Q: A cysteine from a Cys-x-x-Cys motif sits in the binding site of our target, a thioredoxin-like protein from Flavobacterium. Here is the target: MKTTAIVVLMLFAGSAFGQWQSDLKAAIKEASATDKKVLLYFTGGEDCENCIQLQQQVLETTEFLAYAREHFVLVRQDFLSKENLEENLLIVEKYNKDGFFPLVVIIGGNAKRIGQIGVYQNETPGQYIDKLRALAH

And here is the 68-residue starting minibinder: DEFLSEEEIEELREEMEEIKEEYVKEGGKPWDFFRAARIRFRGVSSRTFFRVAFPLYAEFIKIKEEQQ

How do they meet?

A: The binder's second and third helices lie against that cysteine, C48, the target loops carrying F79 and F101, and a helical stretch from L85 to E93. Every structure and outcome here is a prediction, with no binding measurements behind it.

Q: Binder S46 touches target K97 and hydrogen-bonds to its backbone. Does S46->I tend to improve or spoil binding?

A: It seems to do neither in the predictions, so it is left out. Isoleucine gives up the hydrogen bond but rests against target E93, K97 and G99, perhaps an even trade.

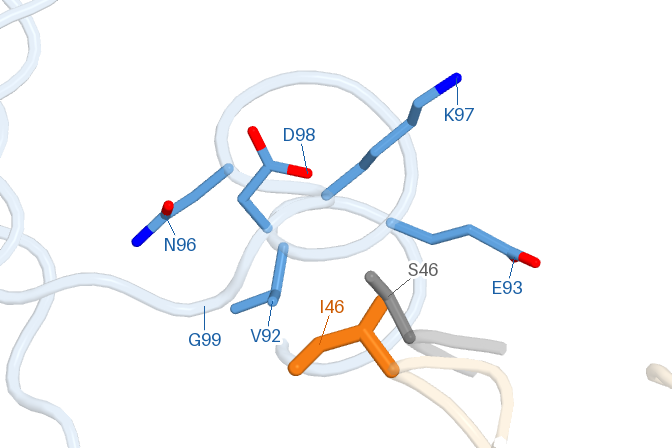
S46->I near target E93, K97 and G99, with the old side chain gray, the new one orange and target residues blue. The close-ups each come from a single predicted structure, whose polar contacts are dashed; the text follows the consensus of the predictions, so the two can differ.

Q: Binder R38 hydrogen-bonds to target D98's backbone and Y57 to G44's. Y57 also touches target F79 and L80, I61 touches L80, and R35 has no steady partner. Is binding better or worse with R35->K/R38->K/Y57->L/I61->V?

A: Worse, most likely, and the modelled placement is uncertain. The swaps look conservative, but leucine lacks tyrosine's hydroxyl and lysine has fewer hydrogen-bond donors than arginine. No single swap can be blamed.

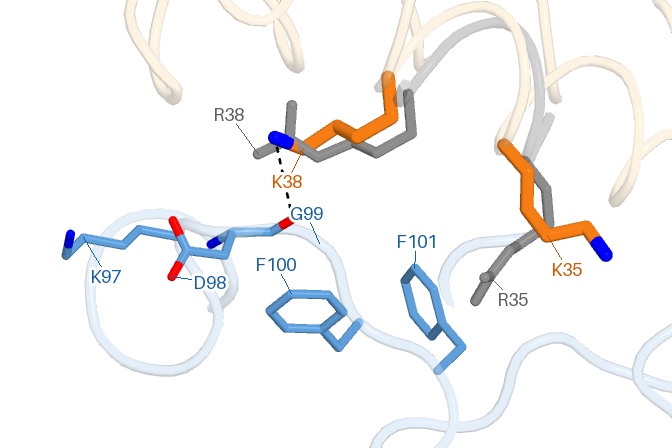
R38->K and R35->K beside the target loop from K97 to F101.

Q: Binder F34, F50 and F54 together cover target F79, L85, L89, V92, G99 and F101, while R51 pairs with target E86. What is the expected outcome of F34->R/F50->N/R51->E/F54->M?

A: Binding is likely much impaired, with no reliable complex. Removing three rings from a greasy surface and putting an acid opposite target E86 could both contribute.

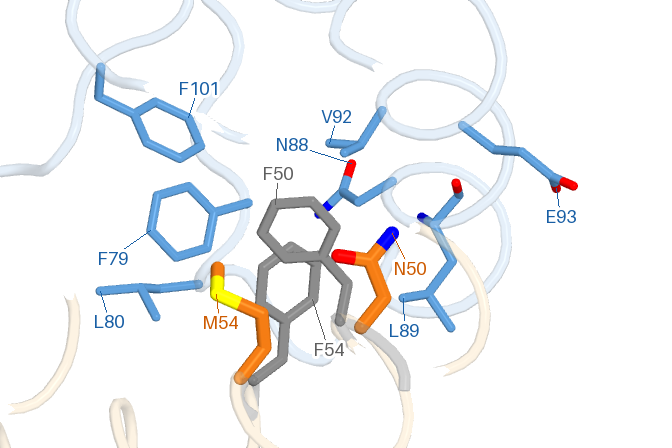
F50->N and F54->M, overlaid on the earlier pose, near target F79, L89 and V92.

Q: Binder W31 lies on target G44, D47, C48 and F101; R35 and A53 make no lasting contact. How does predicted affinity change with W31->F/R35->M/A53->I?

A: It falls, and the binder's position becomes doubtful. Phenylalanine is smaller and cannot donate a hydrogen bond, though either other swap might be responsible.

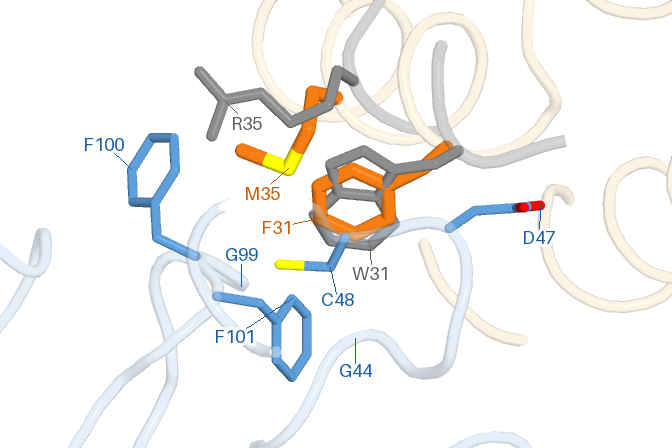
W31->F and R35->M near target D47, C48, F100 and F101.

Q: Binder A58 only grazes target L80. I'm worried A58->E might wreck binding. Should I be?

A: No, it is predicted to leave binding about the same, and the starting design stays. Glutamate forms a salt bridge with target K82, but binder F34 and Y57 lose target F79, and R38 loses its bond to D98. Those losses may cancel the gain.

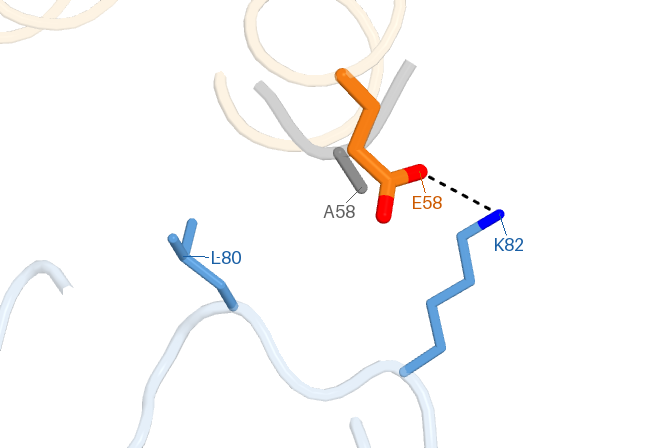
A58->E beside target L80 and K82.

Q: Binder W31 sits by target C48, S46 bonds to K97's backbone, and F54 covers F79, L85 and L89. Is it true that W31->Y/S46->I/F54->I would leave binding unaffected?

A: No, predicted binding rises sharply, making this the best design so far. Y31 keeps target D47, C48 and F101, I46 spans V92, E93, K97 and G99, and I54 retains only F79. Binder K29 also pairs with target E49, and R35 and I39 reach F100. Smaller side chains at 31 and 54 may let the helices seat better. S46->I alone changed little, so the gain seems to need at least one of the other swaps.

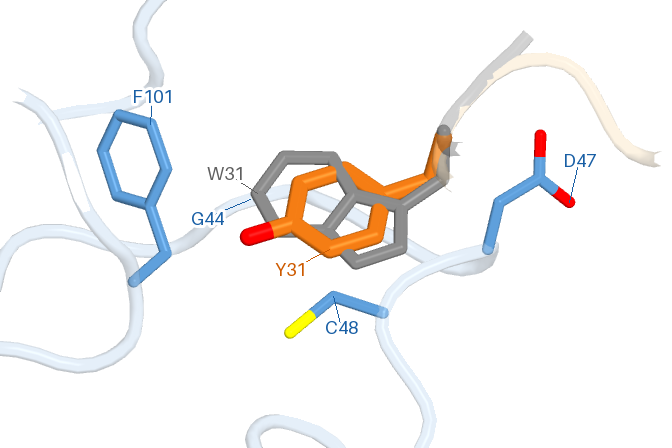
W31->Y among target G44, D47, C48 and F101.

Q: In that design, binder F50 touches target F79, L89, V92, G99 and F101. Does F50->H tend to help or harm binding?

A: Apparently neither, as modelled, and F50 stays. Histidine keeps only target L89 and V92, and the bridge to E49 goes, while binder R47 gains target L90 and Y57 bonds to D47. Those gains may compensate.

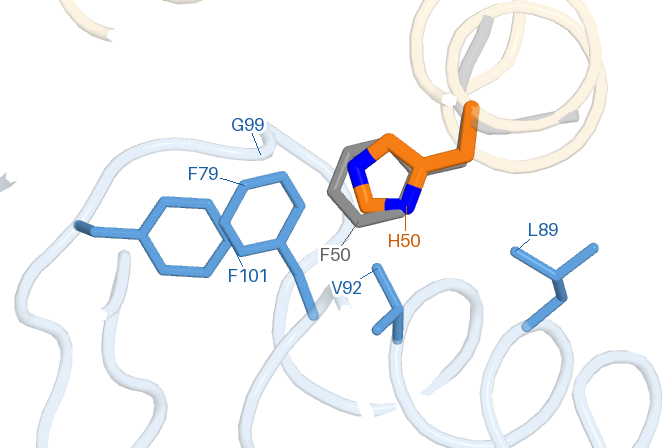
F50->H near target F79, L89, V92 and F101.

Q: Binder F34 touches target F79. R38 bonds to the backbone of target K97 and D98, R42 pairs with D98, and both lean on F100. Better or worse with F34->I/R38->M/R42->I?

A: Much worse, most likely, with no trustworthy pose. Neither replacement for the arginines can make their polar bonds to the loop, although the lost ring may matter too.

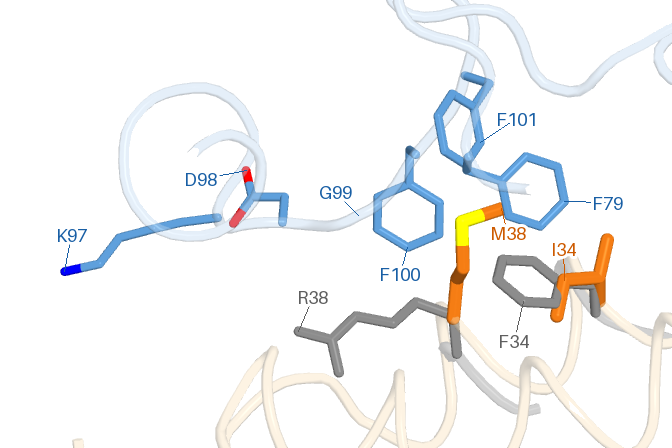
R38->M and F34->I, overlaid on the earlier pose, near target F79, D98 and F100.

Q: Binder P30, at the start of the second helix, brushes target D47. What is expected of P30->N against the best design so far?

A: Binding is likely impaired. Asparagine hydrogen-bonds to target D47, but binder Y57 loses target F79. Proline's rigidity may be worth more here than an exposed hydrogen bond.

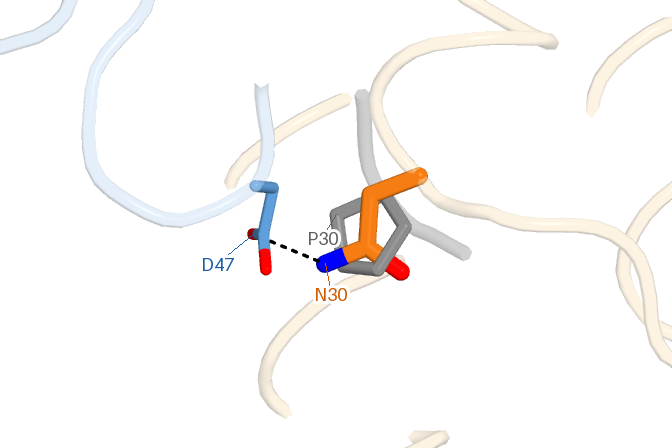
P30->N next to target D47.

Q: Binder A58 now lies just within reach of target K82. What does A58->E do to predicted affinity in this background?

A: It rises, giving a new best design so far. Glutamate again forms the salt bridge with target K82, this time without losing contacts elsewhere, which may be why the same swap now pays.

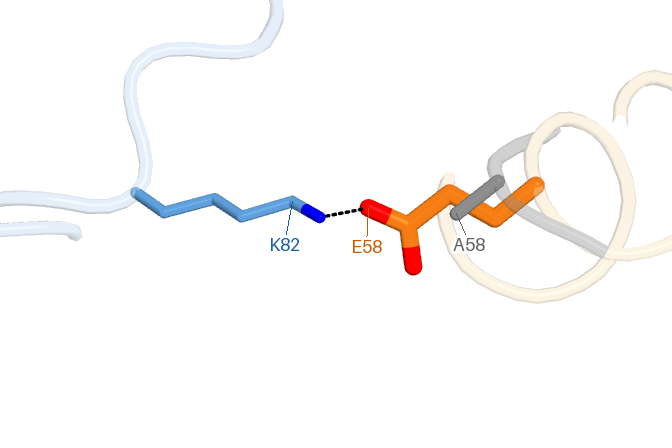
A58->E facing target K82.

Q: Binder F34 touches target F79, while E2, G43 and E66 have no steady partners. Should I worry that E2->I/F34->Y/G43->K/E66->A will wreck binding?

A: No, it is predicted to enhance it, and all four swaps carry forward. Y34 touches target F79, L80 and F101 and hydrogen-bonds to G99's backbone. The other three still make no steady contact. The added hydroxyl is a plausible cause, but changes in the binder's charge or fold could contribute.

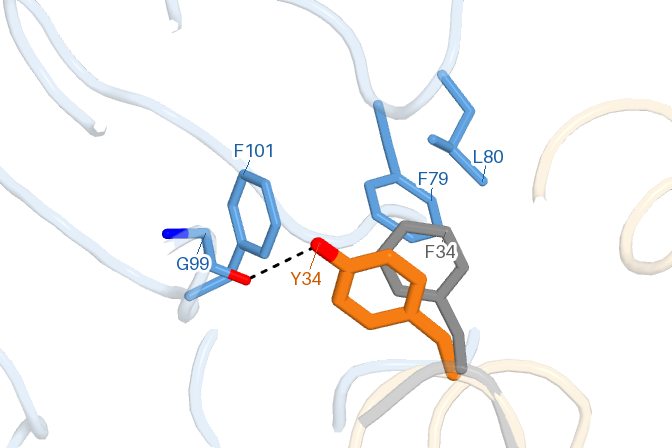
F34->Y among target F79, L80, G99 and F101.

Q: Binder R47 forms salt bridges with target E86 and E93 and lies along L89. Would R47->S leave binding unaffected?

A: No, predicted binding drops. Serine hydrogen-bonds to target E93, but both bridges disappear, and binder Y34 and F50 lose target L80. A short, neutral side chain seems a poor replacement between two acids.

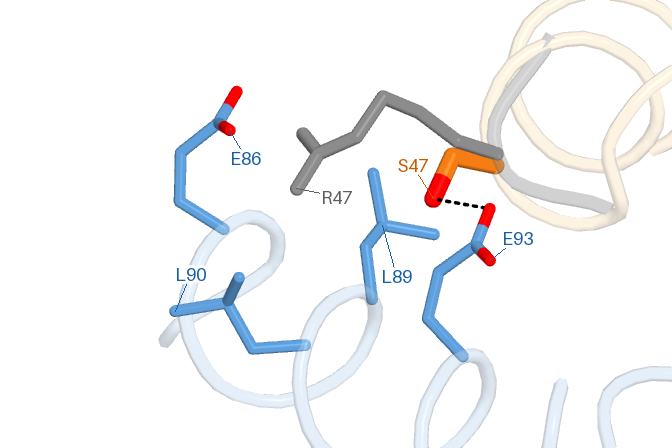
R47->S near target E86, L89 and E93.

Q: Binder E58 pairs with target K82. Does E58->R tend to improve or spoil binding?

A: It tends to spoil it in the predictions. Arginine finds the backbone of target L80 and S81, but the bridge is gone. Having a positive charge near the lysine probably adds to the cost.

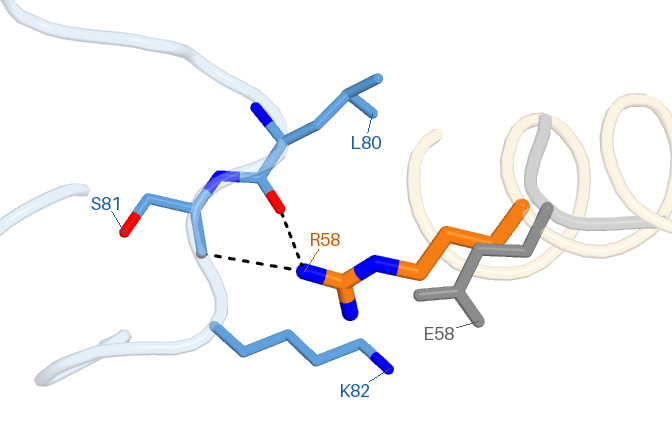
E58->R beside target L80, S81 and K82.

Q: Binder Y31 and Y34 touch target F79 and bond to the backbone of F101 and G99, respectively. R35 skims target F100, and I46 lies against V92, E93, K97 and G99. Is binding worse or better with Y31->L/Y34->H/R35->M/I46->K?

A: Far worse, most likely, and no dependable complex emerges. Both tyrosine hydroxyls vanish and a charge lands beside target V92 and K97; any of these could hurt.

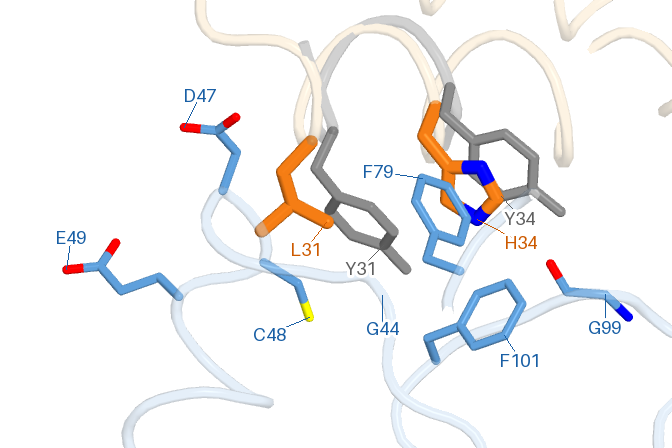
Y31->L and Y34->H, overlaid on the earlier pose, near target C48, F79, G99 and F101.

Q: Back to binder R47, which bridges target E86 and E93. What is the expected outcome of R47->Q?

A: Binding is likely severely impaired. Glutamine holds no steady contact, and binder R38 loses its bond to target K97. Both neutral replacements fare badly, suggesting that the charge matters; serine may suffer less because it still bonds to target E93.

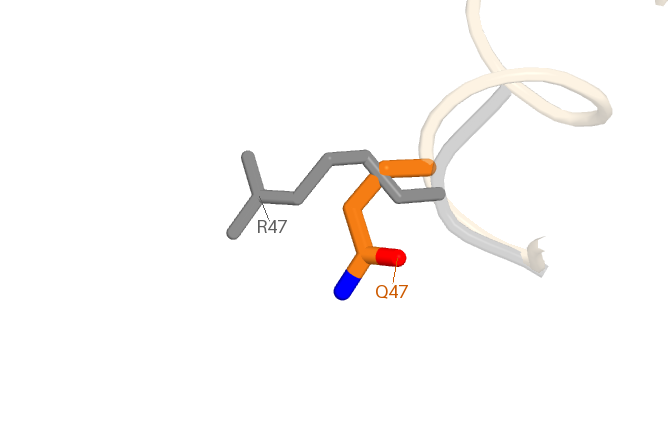
R47->Q, with the old binder overlaid on the new pose and no target residue near enough to draw.

Q: Binder R35 skims target F100, I46 sits against V92, E93, K97 and G99, and I54 touches L80 and K82. How does predicted affinity respond to R35->V/I46->Q/I54->D?

A: It falls steeply, leaving the pose uncertain. Two nonpolar contact residues turn polar, and burying aspartate against target L80 could be costly, but the three effects cannot be separated.

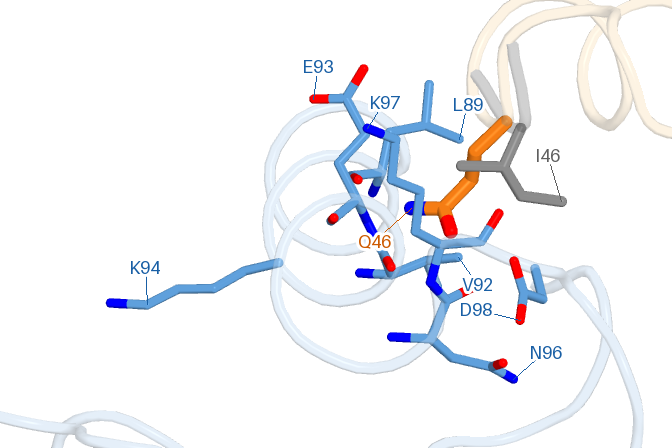
I46->Q, overlaid on the earlier pose, near target V92, E93 and K97.

Q: Binder Y57 rests on target F79 and L80. Might Y57->I wreck binding?

A: Yes, binding is predicted to worsen greatly. Isoleucine keeps only target L80, binder Y34 and F50 lose that residue, and Y31 loses its bond to target F101. The large ring seems to support the surrounding interface in a way a short, branched side chain cannot.

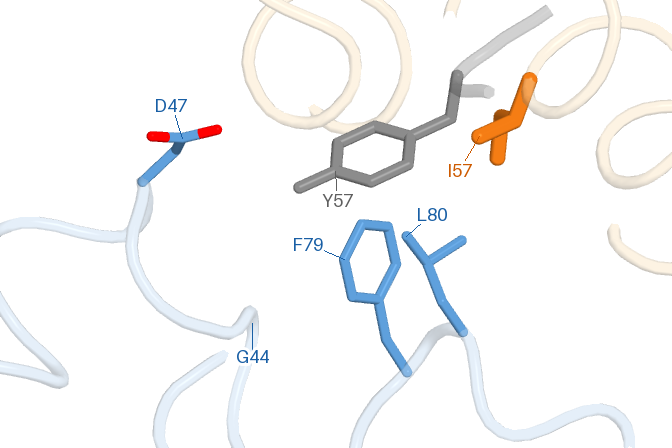
Y57->I near target F79 and L80.

Q: Binder R38 bonds to the backbone of target K97 and D98, I39 touches F100, I54 touches L80 and K82, and Y57 covers F79 and L80. Would R38->M/I39->L/I54->L/Y57->E leave binding unaffected?

A: No, predicted binding drops sharply, with no credible placement. Losing the ring at 57 fits the preceding mutant, and methionine cannot supply arginine's hydrogen bonds, but neither effect is isolated here.

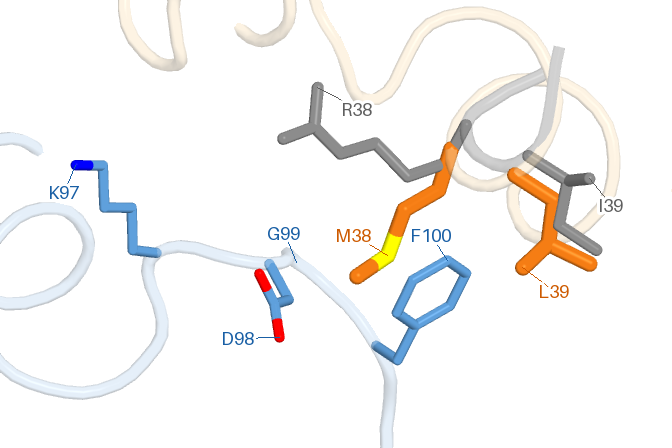
R38->M and I39->L, overlaid on the earlier pose, beside target K97, D98 and F100.

Q: Binder Y31 touches target G44, D47, C48, F79 and F101, bonding to F101's backbone. I39 and R42 rest on target F100, which R35 skims. Does Y31->F/R35->K/I39->V/R42->L tend to improve or spoil binding?

A: It tends to spoil it, as computed. F31 keeps most contacts but loses target F79 and the hydrogen bond. V39 and L42 still touch target F100, while K35 does not. The missing hydroxyl is one suspect; binder D1 also comes close to the like-charged target E93.

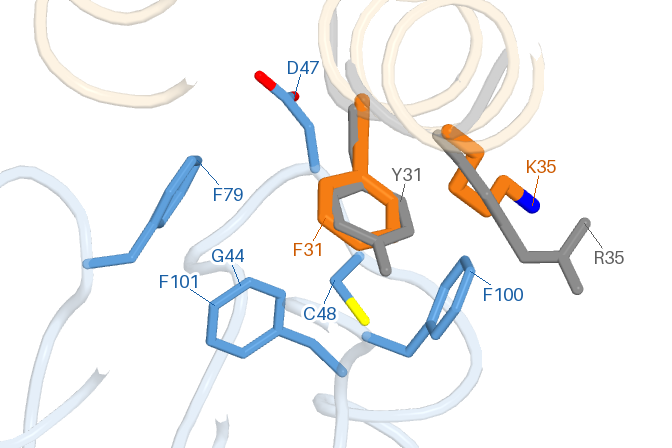
Y31->F and R35->K near target C48, F79, F100 and F101.

Q: Which design is best overall?

A: The one carrying E2->I/W31->Y/F34->Y/G43->K/S46->I/F54->I/A58->E/E66->A. It has a confidently modelled interface and is predicted to bind far better than the start: DIFLSEEEIEELREEMEEIKEEYVKEGGKPYDFYRAARIRFRKVSIRTFFRVAIPLYEEFIKIKEAQQ

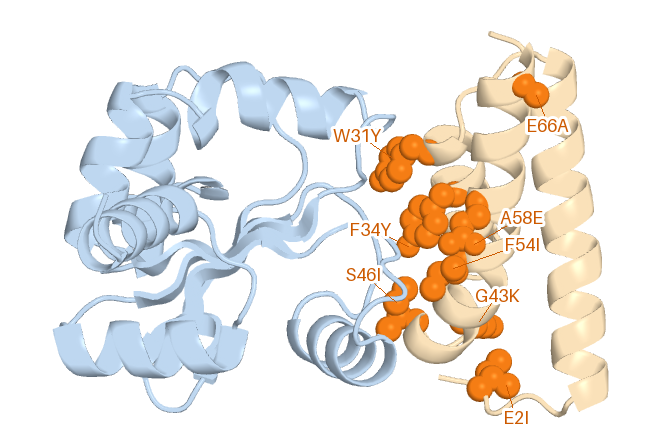
The final complex, with the target pale blue, the binder pale orange and side chains that differ from the start as orange spheres.

Q: What does this target want from a binder?

A: The predictions favor aromatic residues around target F79, L80 and F101. Binder Y57 has the clearest individual support. Tyrosines at 31 and 34 add hydrogen bonds to the loop's backbone, and isoleucines at 46 and 54 pack against target V92 and L80, though these four came in groups of swaps. Binder position 50 tolerates histidine as well as phenylalanine.

Around that core, they favor complementary charges: binder R47 between target E86 and E93, and E58 opposite target K82. Binder R51 by target E86 and R38 on the backbone of K97 and D98 also look worth keeping, on less direct evidence.

They argue against neutralizing binder position 47, reversing the charge at 58, trading the ring at 57 for a smaller side chain, exchanging P30 for asparagine, or making several nonpolar contact residues polar at once.